# Substitutions in a minibinder against a PRELI/MSF1 domain protein

The target is a PRELI/MSF1 domain-containing protein from Astrocoeniina.

Target sequence: MVRHVEINHTFKHPFEKVISAYFQKYTCGKDSNVTSITVLQHKTDPETGEEYMLRRGECVNVLPGFFKKLCPFPAIQVEEEAWLNSKERRLRLHSYSLTWSKYASLEEFSTFKACENNPNWTSFEQRGSISVYGVGSFIGGMMESFGQSFLQRGANKGFNIMEDLIMTMSGRYTEA

Starting binder: DEERIKLLKKFKKAFDKFFDESEFDGRDFGMQALAYIIDLVKFFKNPDEFKKDEDLKKILKSS

Predicted structure:
């Protein structure tokens, strides 16, 4: 039985702004631990206009002290597939970890889409899991549960970071 | 396995504190969570390799 973390959120911003912020956040932050993003494939379906993009990202290990010693190489690599349909105002994402797969793996499926009941808002849905190997089902299950809790807490922080980025990209716009 | 469960809970507490004190960028939280889990697996596969580690002793004391 595979456990999943399900995450839902509504951005009170149009799809186009949310998507722009999503793709920009890996290129903007000085404090980002994402050290590289490489576009491996980028294709457009000529019949539908849907864009497919495959990216590989690296993130440095910033865990403190003892935990950093256990993972002495600097990076975890993940890949992300993206299907962007601008006409249907939908972005589907599939992310999966590449490195250290003998110990644990991460997989996420996400969808951004314009809300049907308010086209100026964007819904976000994500299903993710961490799988653990090599320590038995009981202890491994506890580790997976801890990982799932951390994924949920991280998503909440991520929504706030996205909101701030969207507002920054809009400049100093206020309805004063 | 009660000893292993208690130890795992101590590691979770240490990471919770680190997580609360950190200003991670969005997707970085998922990657750091994965890195943390990988570290736990590596430790529990060979715990005796780390008996003398001073940073581990701090975690075990403060948790």
């Amino acid at each position: 039985m595979v456990r999943h973390v399900e995450i839902n959120h509504t951005f009170k911003h149009p799809f186009e702004k949310v998507i722009s912020a999503y793709f920009q956040k890996y290129t903007c932050g000085k404090d980002s631990n994402v050290t590289s993003i490489t576009v491996l494939q980028h294709k457009t379906d000529p019949e539908t206009g849907e864009e497919y993009m495959l990216r590989r990202g690296e993130c440095v290990n910033v865990l403190p002290g003892f935990f950093k010693k256990l993972c002495p190489f600097p990076a975890i690599q993940v890949e992300e597939e993206a299907w962007l349909n601008s006409k249907e105002r939908r972005l589907r994402l599939h992310s999966y970890s590449l490195t250290w797969s003998k110990y644990a793996s991460l997989e996420e499926f996400s969808t951004f889409k314009a809300c049907e009941n308010n086209p100026n808002w964007t819904s976000f849905e994500q299903r993710g899991s961490i799988s653990v190997y090599g320590v038995g089902s009981f202890i491994g299950g506890m580790m997976e549960s801890f990982g799932q809790s951390f994924l949920q807490r991280g998503a909440n922080k991520g929504f706030n970071i996205m909101e701030d980025l969207i507002m920054t990209m809009s400049g100093r716009y206020t309805e004063a | 396995d009660e000893e292993r469960i208690k130890l795992l809970k101590k590691f979770k507490k240490a990471f919770d504190k680190f997580f609360d004190e950190s200003e991670f960028d969005g997707r970085d939280f998922g990657m750091q969570a994965l890195a943390y889990i990988i570290d736990l697996v590596k430790f529990f596969k060979n715990p005796d390799e780390f008996k003398k580690d001073e940073d581990l002793k701090k975690i075990l004391k403060s948790s």

All structures and effects on binding described here were computed, not measured.

## Mutant 1

The binder received aspartate in place of Phe19, which had rested against the target's Arg153 and Lys157, and tryptophan in place of Ala35, which had only grazed Leu63 and Ile76. The pair was predicted to be harmful.

Asp19 formed salt bridges with both basic residues, and Trp35 reached the target's Val60, Phe73 and Ile76. The new contacts may not have repaid the cost of fitting such a large ring or losing Phe19.

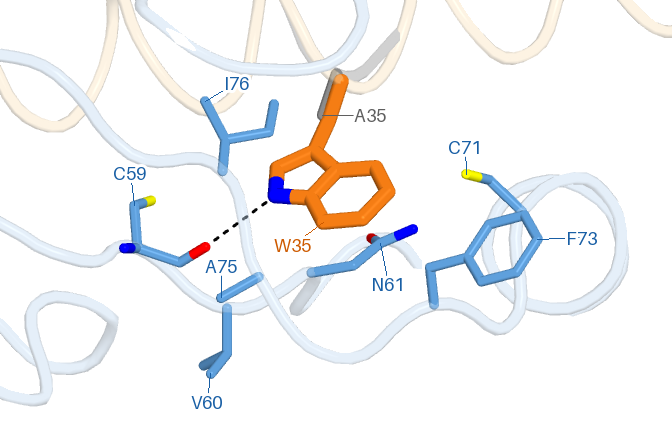
Tryptophan in place of Ala35 near Val60, Phe73 and Ile76, with the old side chain gray, the new one orange and target residues blue. Throughout, dashed lines are the polar contacts of just the one model drawn; the discussion ignores those that don't recur across predictions.

## Mutant 2

Glutamate went in place of Arg27, which had contacted the target's Tyr26 and paired with Glu80. Leucine went in place of Gln32, which had hydrogen-bonded to the backbone of Val60 and Val62. Together they were predicted to be helpful, and this became the parent sequence.

Glu27 lay against the target's Asn33, and Leu32 against Leu63. Leucine plausibly suited that greasy loop, though neither substitution was tested alone.

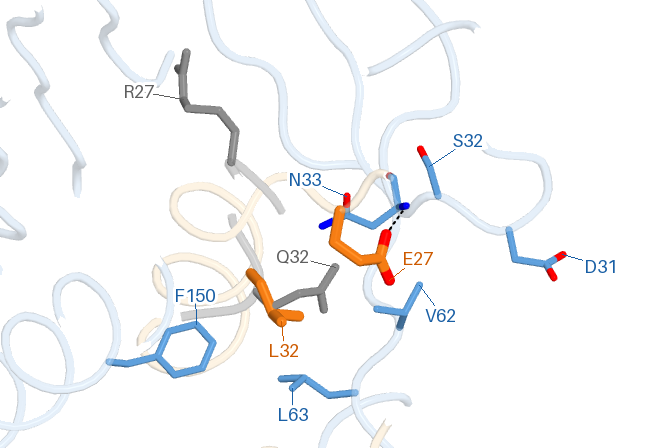
Glutamate in place of Arg27 and leucine in place of Gln32, with the target's Asn33, Val62 and Leu63.

## Mutant 3

This mutant had aspartate in place of Glu27, isoleucine in place of Leu40 and valine in place of Leu56. The old residues had touched the target's Asn33, Met143 and Phe66, respectively. The predicted effect was harmful.

Asp27 shifted to the target's Lys25 and Ile40 kept Met143, but Val56 made no lasting contact. Valine was perhaps too short, and β-branched residues also tend to suit helices less well.

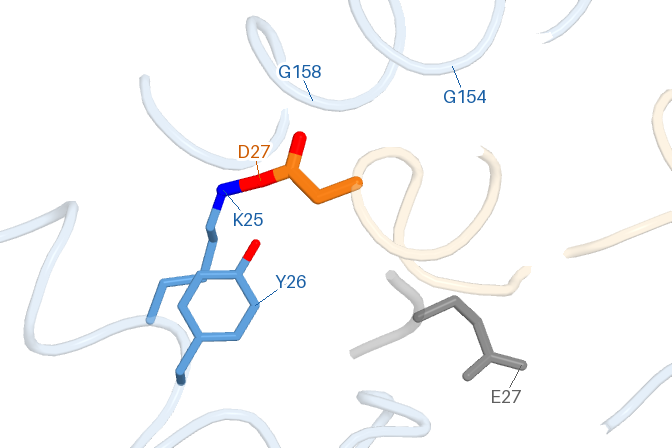
Aspartate in place of Glu27, with the target's Lys25 and Tyr26.

## Mutant 4

Glutamine stood in place of Asp28, which had hydrogen-bonded to the target's Tyr26 and Asn33, and valine in place of Ile59, which had leaned on Phe66 and Phe67. These were predicted to be harmful.

Gln28 traded those bonds for contact with the target's Val34, while Val59 hardly reached Phe66. Either loss could explain the result.

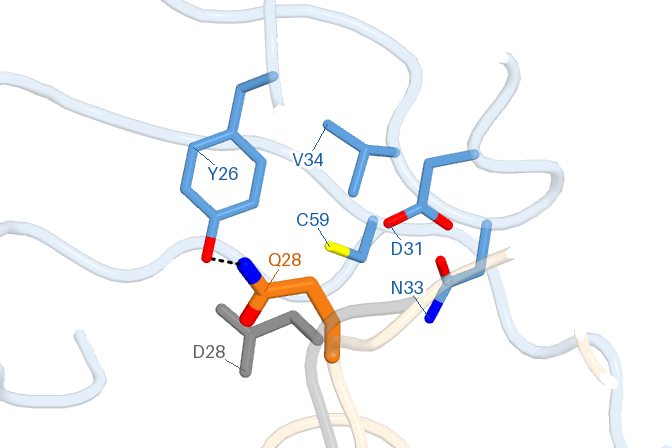
Glutamine in place of Asp28, with the target's Tyr26, Asn33 and Val34.

## Mutant 5

Glutamine in place of Asp28 returned, now with leucine in place of Ile37, which had sat against the target's Ile130, Met143 and Gly147. This combination was also predicted to be harmful.

Leu37 exchanged the target's Ile130 for Val132, and Gln28 again lacked aspartate's hydrogen bonds. Their loss in both mutants suggested that position 28 preferred the short acid.

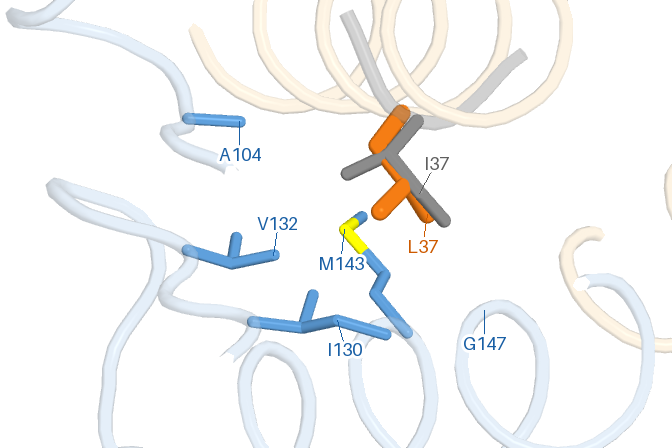
Leucine in place of Ile37, with the target's Ile130, Val132, Met143 and Gly147.

## Mutant 6

The substitutions were methionine in place of Glu27, next to the target's Asn33, and tyrosine in place of Phe44, next to Met143. They were predicted to be harmful.

Met27 only brushed the target, while Tyr44 added Val135 and Ile139. Placing a hydroxyl among those hydrophobic residues may have been costly.

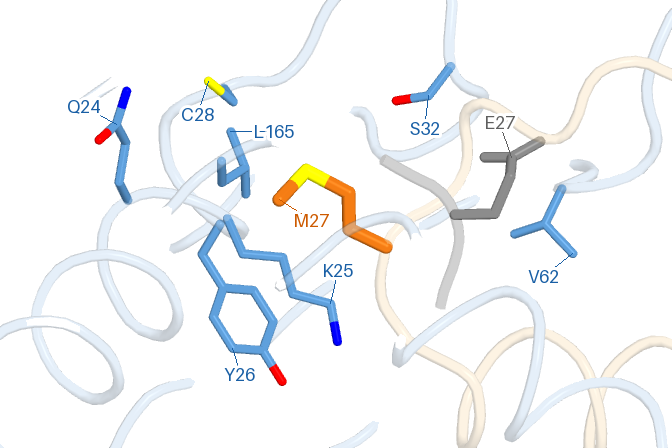
Methionine in place of Glu27, with the target's Lys25 and Tyr26.

## Mutant 7

Methionine went in place of Asp16, a salt-bridge partner of the target's Arg153, and phenylalanine in place of Leu40, which had touched Met143. The pair was predicted to be very harmful.

No reliable binding pose emerged. A lost charge pair or crowding at position 40 could have been responsible.

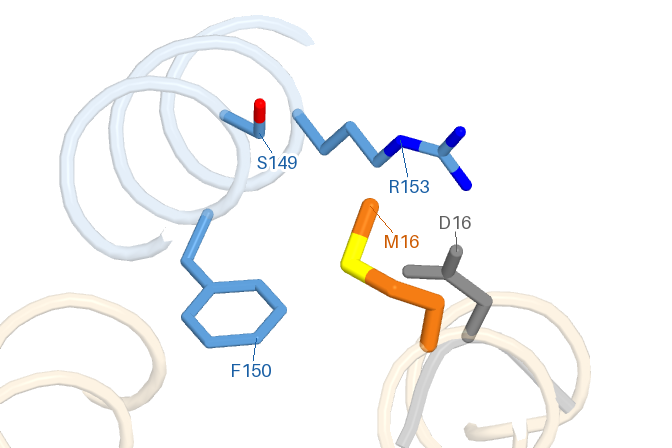
Methionine in place of Asp16, with the target's Phe150 and Arg153.

## Mutant 8

Asparagine appeared in place of both Asp20, which had paired with the target's Arg153, and Leu56, which had covered Phe66. For binding, this was predicted to be severely harmful.

The binder could not be placed with confidence. Neutralizing an acid and making a hydrophobic contact polar were both plausible causes.

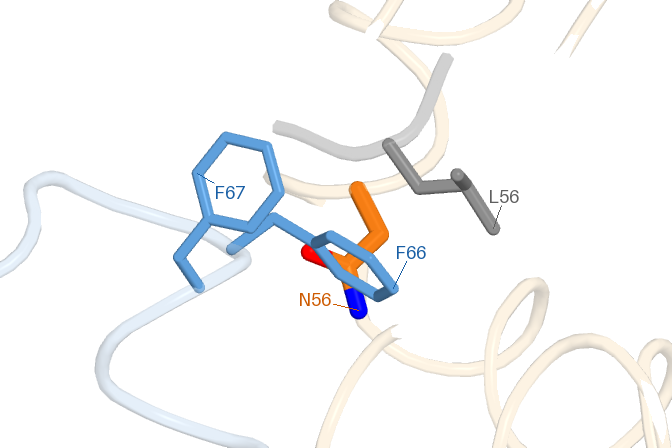
Asparagine in place of Leu56, overlaid on the parent's pose, with the target's Phe66 and Phe67.

## Mutant 9

This mutant carried phenylalanine in place of Tyr36, alanine in place of Asp39 and tyrosine in place of Phe50. Tyr36 had touched the target's Phe67, and Phe50 its Phe66 and Leu70. Asp39 had lain against Phe67 and Leu70 while hydrogen-bonding to Asn61 and the Cys71 backbone. The set was predicted to be helpful and became the parent sequence.

Phe36 added the target's Phe150, and Ala39 and Tyr50 kept the hydrophobic contacts. Removing a charge and a hydroxyl from oily surroundings probably outweighed the lost hydrogen bonds.

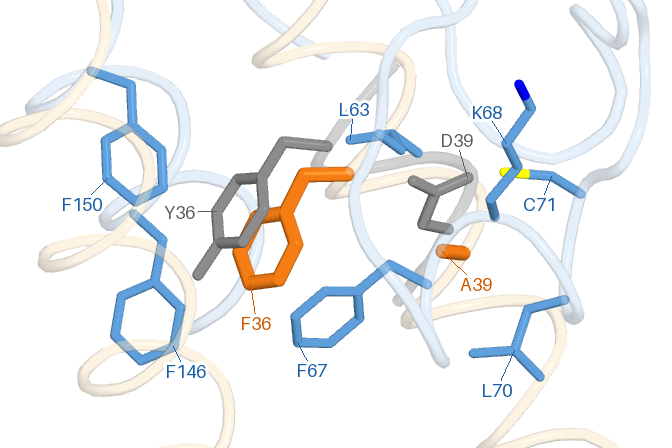
Alanine in place of Asp39 and phenylalanine in place of Tyr36, with the target's Phe67, Leu70 and Phe150.

## Mutant 10

Valine was put in place of Ile37, a neighbor of the target's Ile130, Met143 and Gly147, and methionine in place of Ile38, a neighbor of Phe73, Trp100 and Tyr103. These were predicted to be harmless but no real gain, so the parent stayed.

Val37 let go of the target's Gly147, and Met38 swapped Tyr103 for Ile76. Both sites apparently tolerated modest hydrophobic changes.

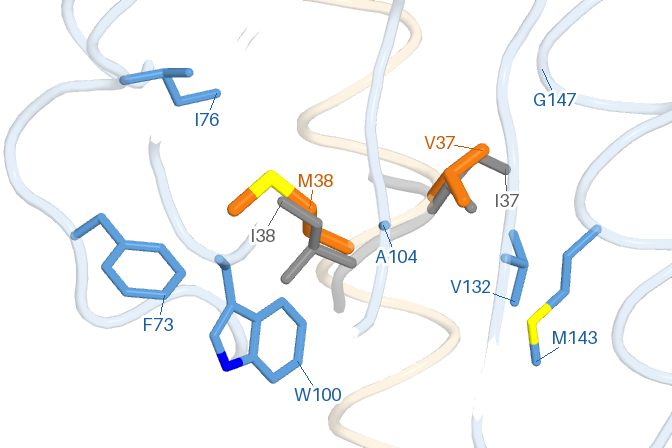
Methionine in place of Ile38 and valine in place of Ile37, with the target's Phe73, Ile76, Trp100 and Met143.

## Mutant 11

Here there was threonine in place of Phe24, lysine in place of Ala39 and proline in place of Leu40. The originals had touched the target's Val62, its Phe67 and Leu70, and its Met143, respectively. The prediction was that this would be very harmful.

The modelled complex was too uncertain to interpret. Proline likely disrupted the binder's second helix, and lysine returned a charge to a hydrophobic site.

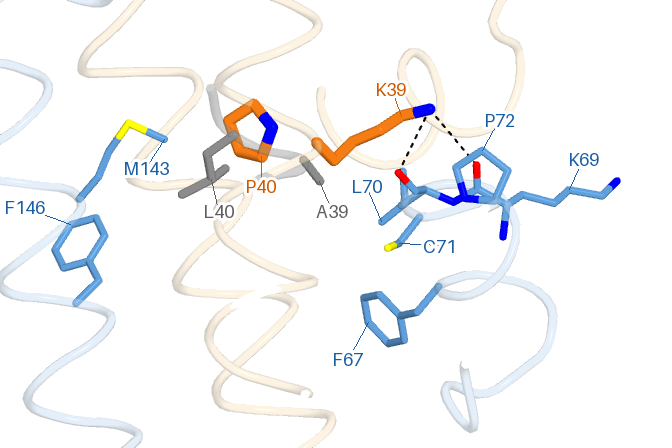
Lysine in place of Ala39 and proline in place of Leu40, with the target's Phe67, Leu70 and Met143.

## Mutant 12

Phenylalanine went in place of Val41, which had contacted the target's Tyr103 and Val135. Tyrosine went in place of Lys42, which had lain along Trp100 and Tyr103 and hydrogen-bonded to the Leu70 backbone. The two were predicted to be strongly harmful.

Phe41 added the target's Gly134, while Tyr42 touched Pro72 and Trp100 but lost the hydrogen bond. Adjacent rings may have been too bulky here.

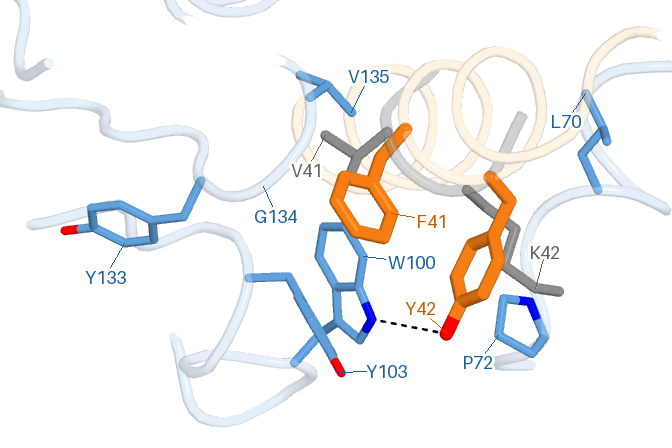
Phenylalanine in place of Val41 and tyrosine in place of Lys42, with the target's Leu70, Trp100, Tyr103 and Val135.

## Mutant 13

This mutant combined glutamate in place of Phe29, phenylalanine in place of Ile38 and asparagine in place of Asp55. Phe29 had touched the target's Gly154 and Lys157, Ile38 its Phe73, Trp100 and Tyr103, and Asp55 had paired with Lys69. The combination was predicted to be harmful.

Glu29 formed salt bridges with the target's Arg153 and Lys157, Phe38 spread further, and Asn55 lost its charge pair. As in mutant 1, new salt bridges may have been poor compensation for an aromatic ring.

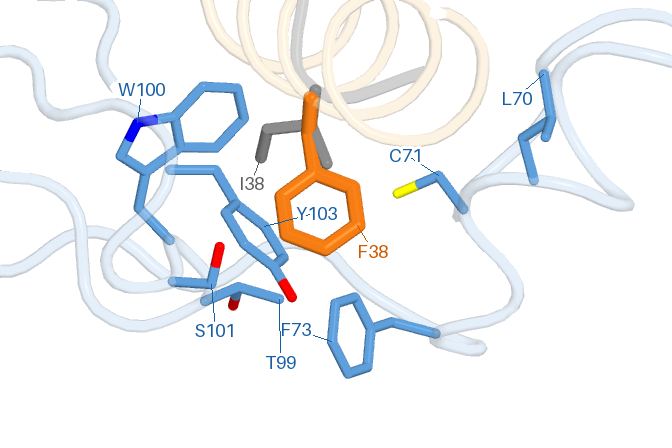
Phenylalanine in place of Ile38, with the target's Phe73, Trp100 and Tyr103.

## Mutant 14

The binder took alanine in place of Phe18, glycine in place of Asp20 and leucine in place of Phe44. Phe18 had covered the target's Val62 and Pro64, Asp20 had paired with Arg153, and Phe44 had met Met143. These changes were predicted to be harmful.

Ala18 and Gly20 scarcely reached the target, and Leu44 moved to its Val135. The smaller side chains probably left too much surface uncovered.

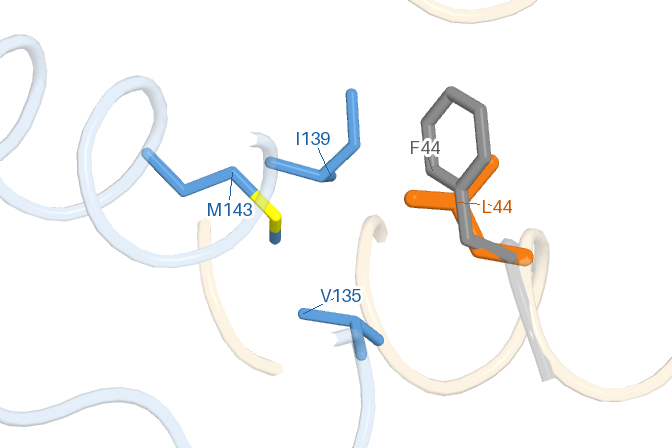
Leucine in place of Phe44, with the target's Val135, Ile139 and Met143.

## Mutant 15

Glycine went in place of Asp25, a loop residue beside the target's Ile161, and phenylalanine in place of Leu56, beside Phe66. This pair was predicted to be helpful, giving a new parent sequence.

Gly25 made little contact, but the binder's Gly26 and Glu27 gained backbone hydrogen bonds to the target's Asp31. Glycine may have relaxed the turn and eased repulsion from that acid. Phe56 kept the Phe66 contact, now between aromatic residues.

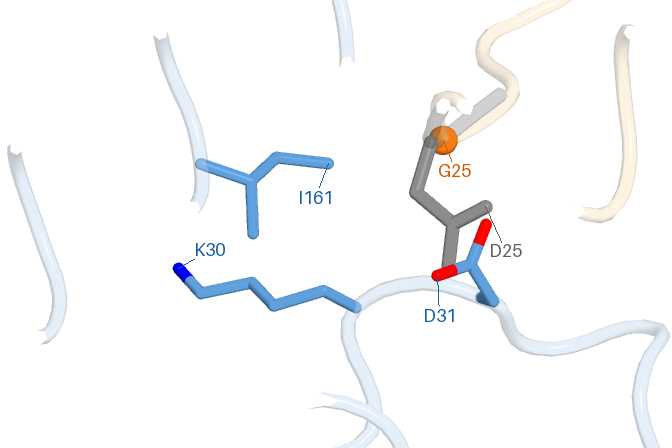
Glycine in place of Asp25, with the target's Lys30, Asp31 and Ile161.

## Mutant 16

Leucine stood in place of Val41, which had touched the target's Tyr103 and Val132, and tryptophan in place of Phe56, which had touched Phe66. The predicted effect was very harmful.

Leu41 added the target's Val135 and Met143, and Trp56 kept Phe66, so their contacts did not explain the drop. With mutant 12, this hinted that position 41 had little spare room.

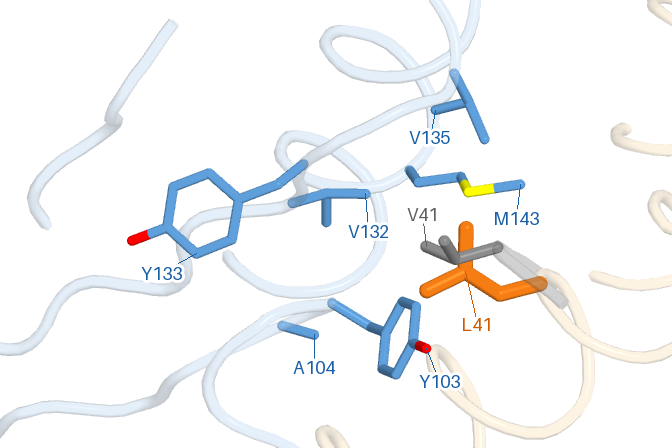
Leucine in place of Val41, with the target's Tyr103, Val132, Val135 and Met143.

## Mutant 17

Valine went in place of Ala14, against the target's Phe67, and tyrosine in place of Phe24, which had only skimmed Asn33, Val62 and Lys157. Both together were predicted to be harmless, with no clear benefit, and were not kept.

Val14 retained its contact, and Tyr24 had no consistent partner. The binder's Gly26 and Glu27 lost their bonds to the target's Asp31, suggesting these were not essential.

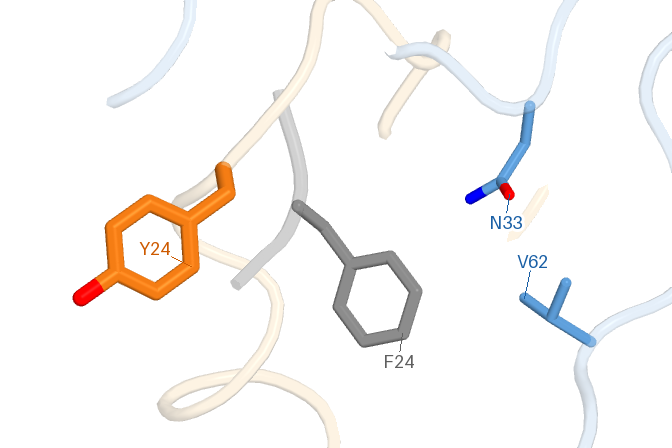
Tyrosine in place of Phe24, with the target's Asn33 and Val62.

## What the predictions favor for this target

Mutant 15 was the best design, predicted to bind far better than the start and with a confidently modelled interface. It carried Gly25, Glu27, Leu32, Phe36, Ala39, Tyr50 and Phe56.

Final binder: DEERIKLLKKFKKAFDKFFDESEFGGEDFGMLALAFIIALVKFFKNPDEYKKDEDFKKILKSS

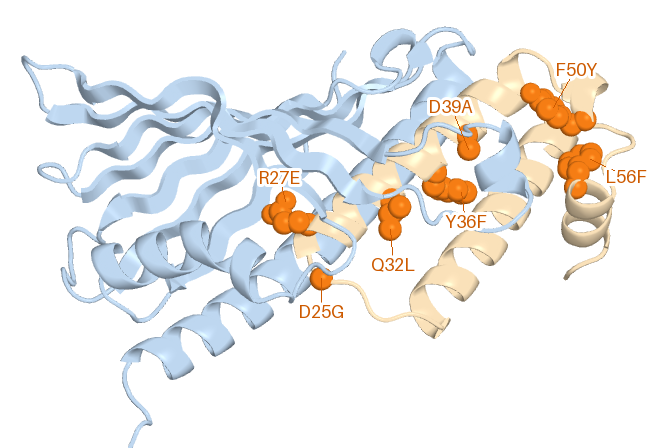
The final complex, with the target pale blue, the binder pale orange and the substituted side chains as orange spheres.

The predictions favored a hydrophobic second helix, with Leu32, Phe36 and Ala39 facing the target's Val62, Phe67, Leu70 and Phe150. Medium-sized aliphatic residues suited binder positions 37 and 38, alongside Leu40 and Phe44 on the target's Met143. The binder's Tyr50, Phe56 and Ile59 covered the target's Phe66, while its unchanged Ile5 and Leu8 met Met142.

Around this core, the favored design kept Asp16 for the target's Arg153, Glu27 for Lys25, Asp28 for Asn33 and Asp55 for Lys69, with glycine in the turn at position 25.

The predictions argued against extra bulk at binder positions 35 and 41, replacing Leu40, charge at 39, small or polar residues at 56, and trading Phe19 or Phe29 for acids. Every mutant combined substitutions, so these individual preferences remain inferences.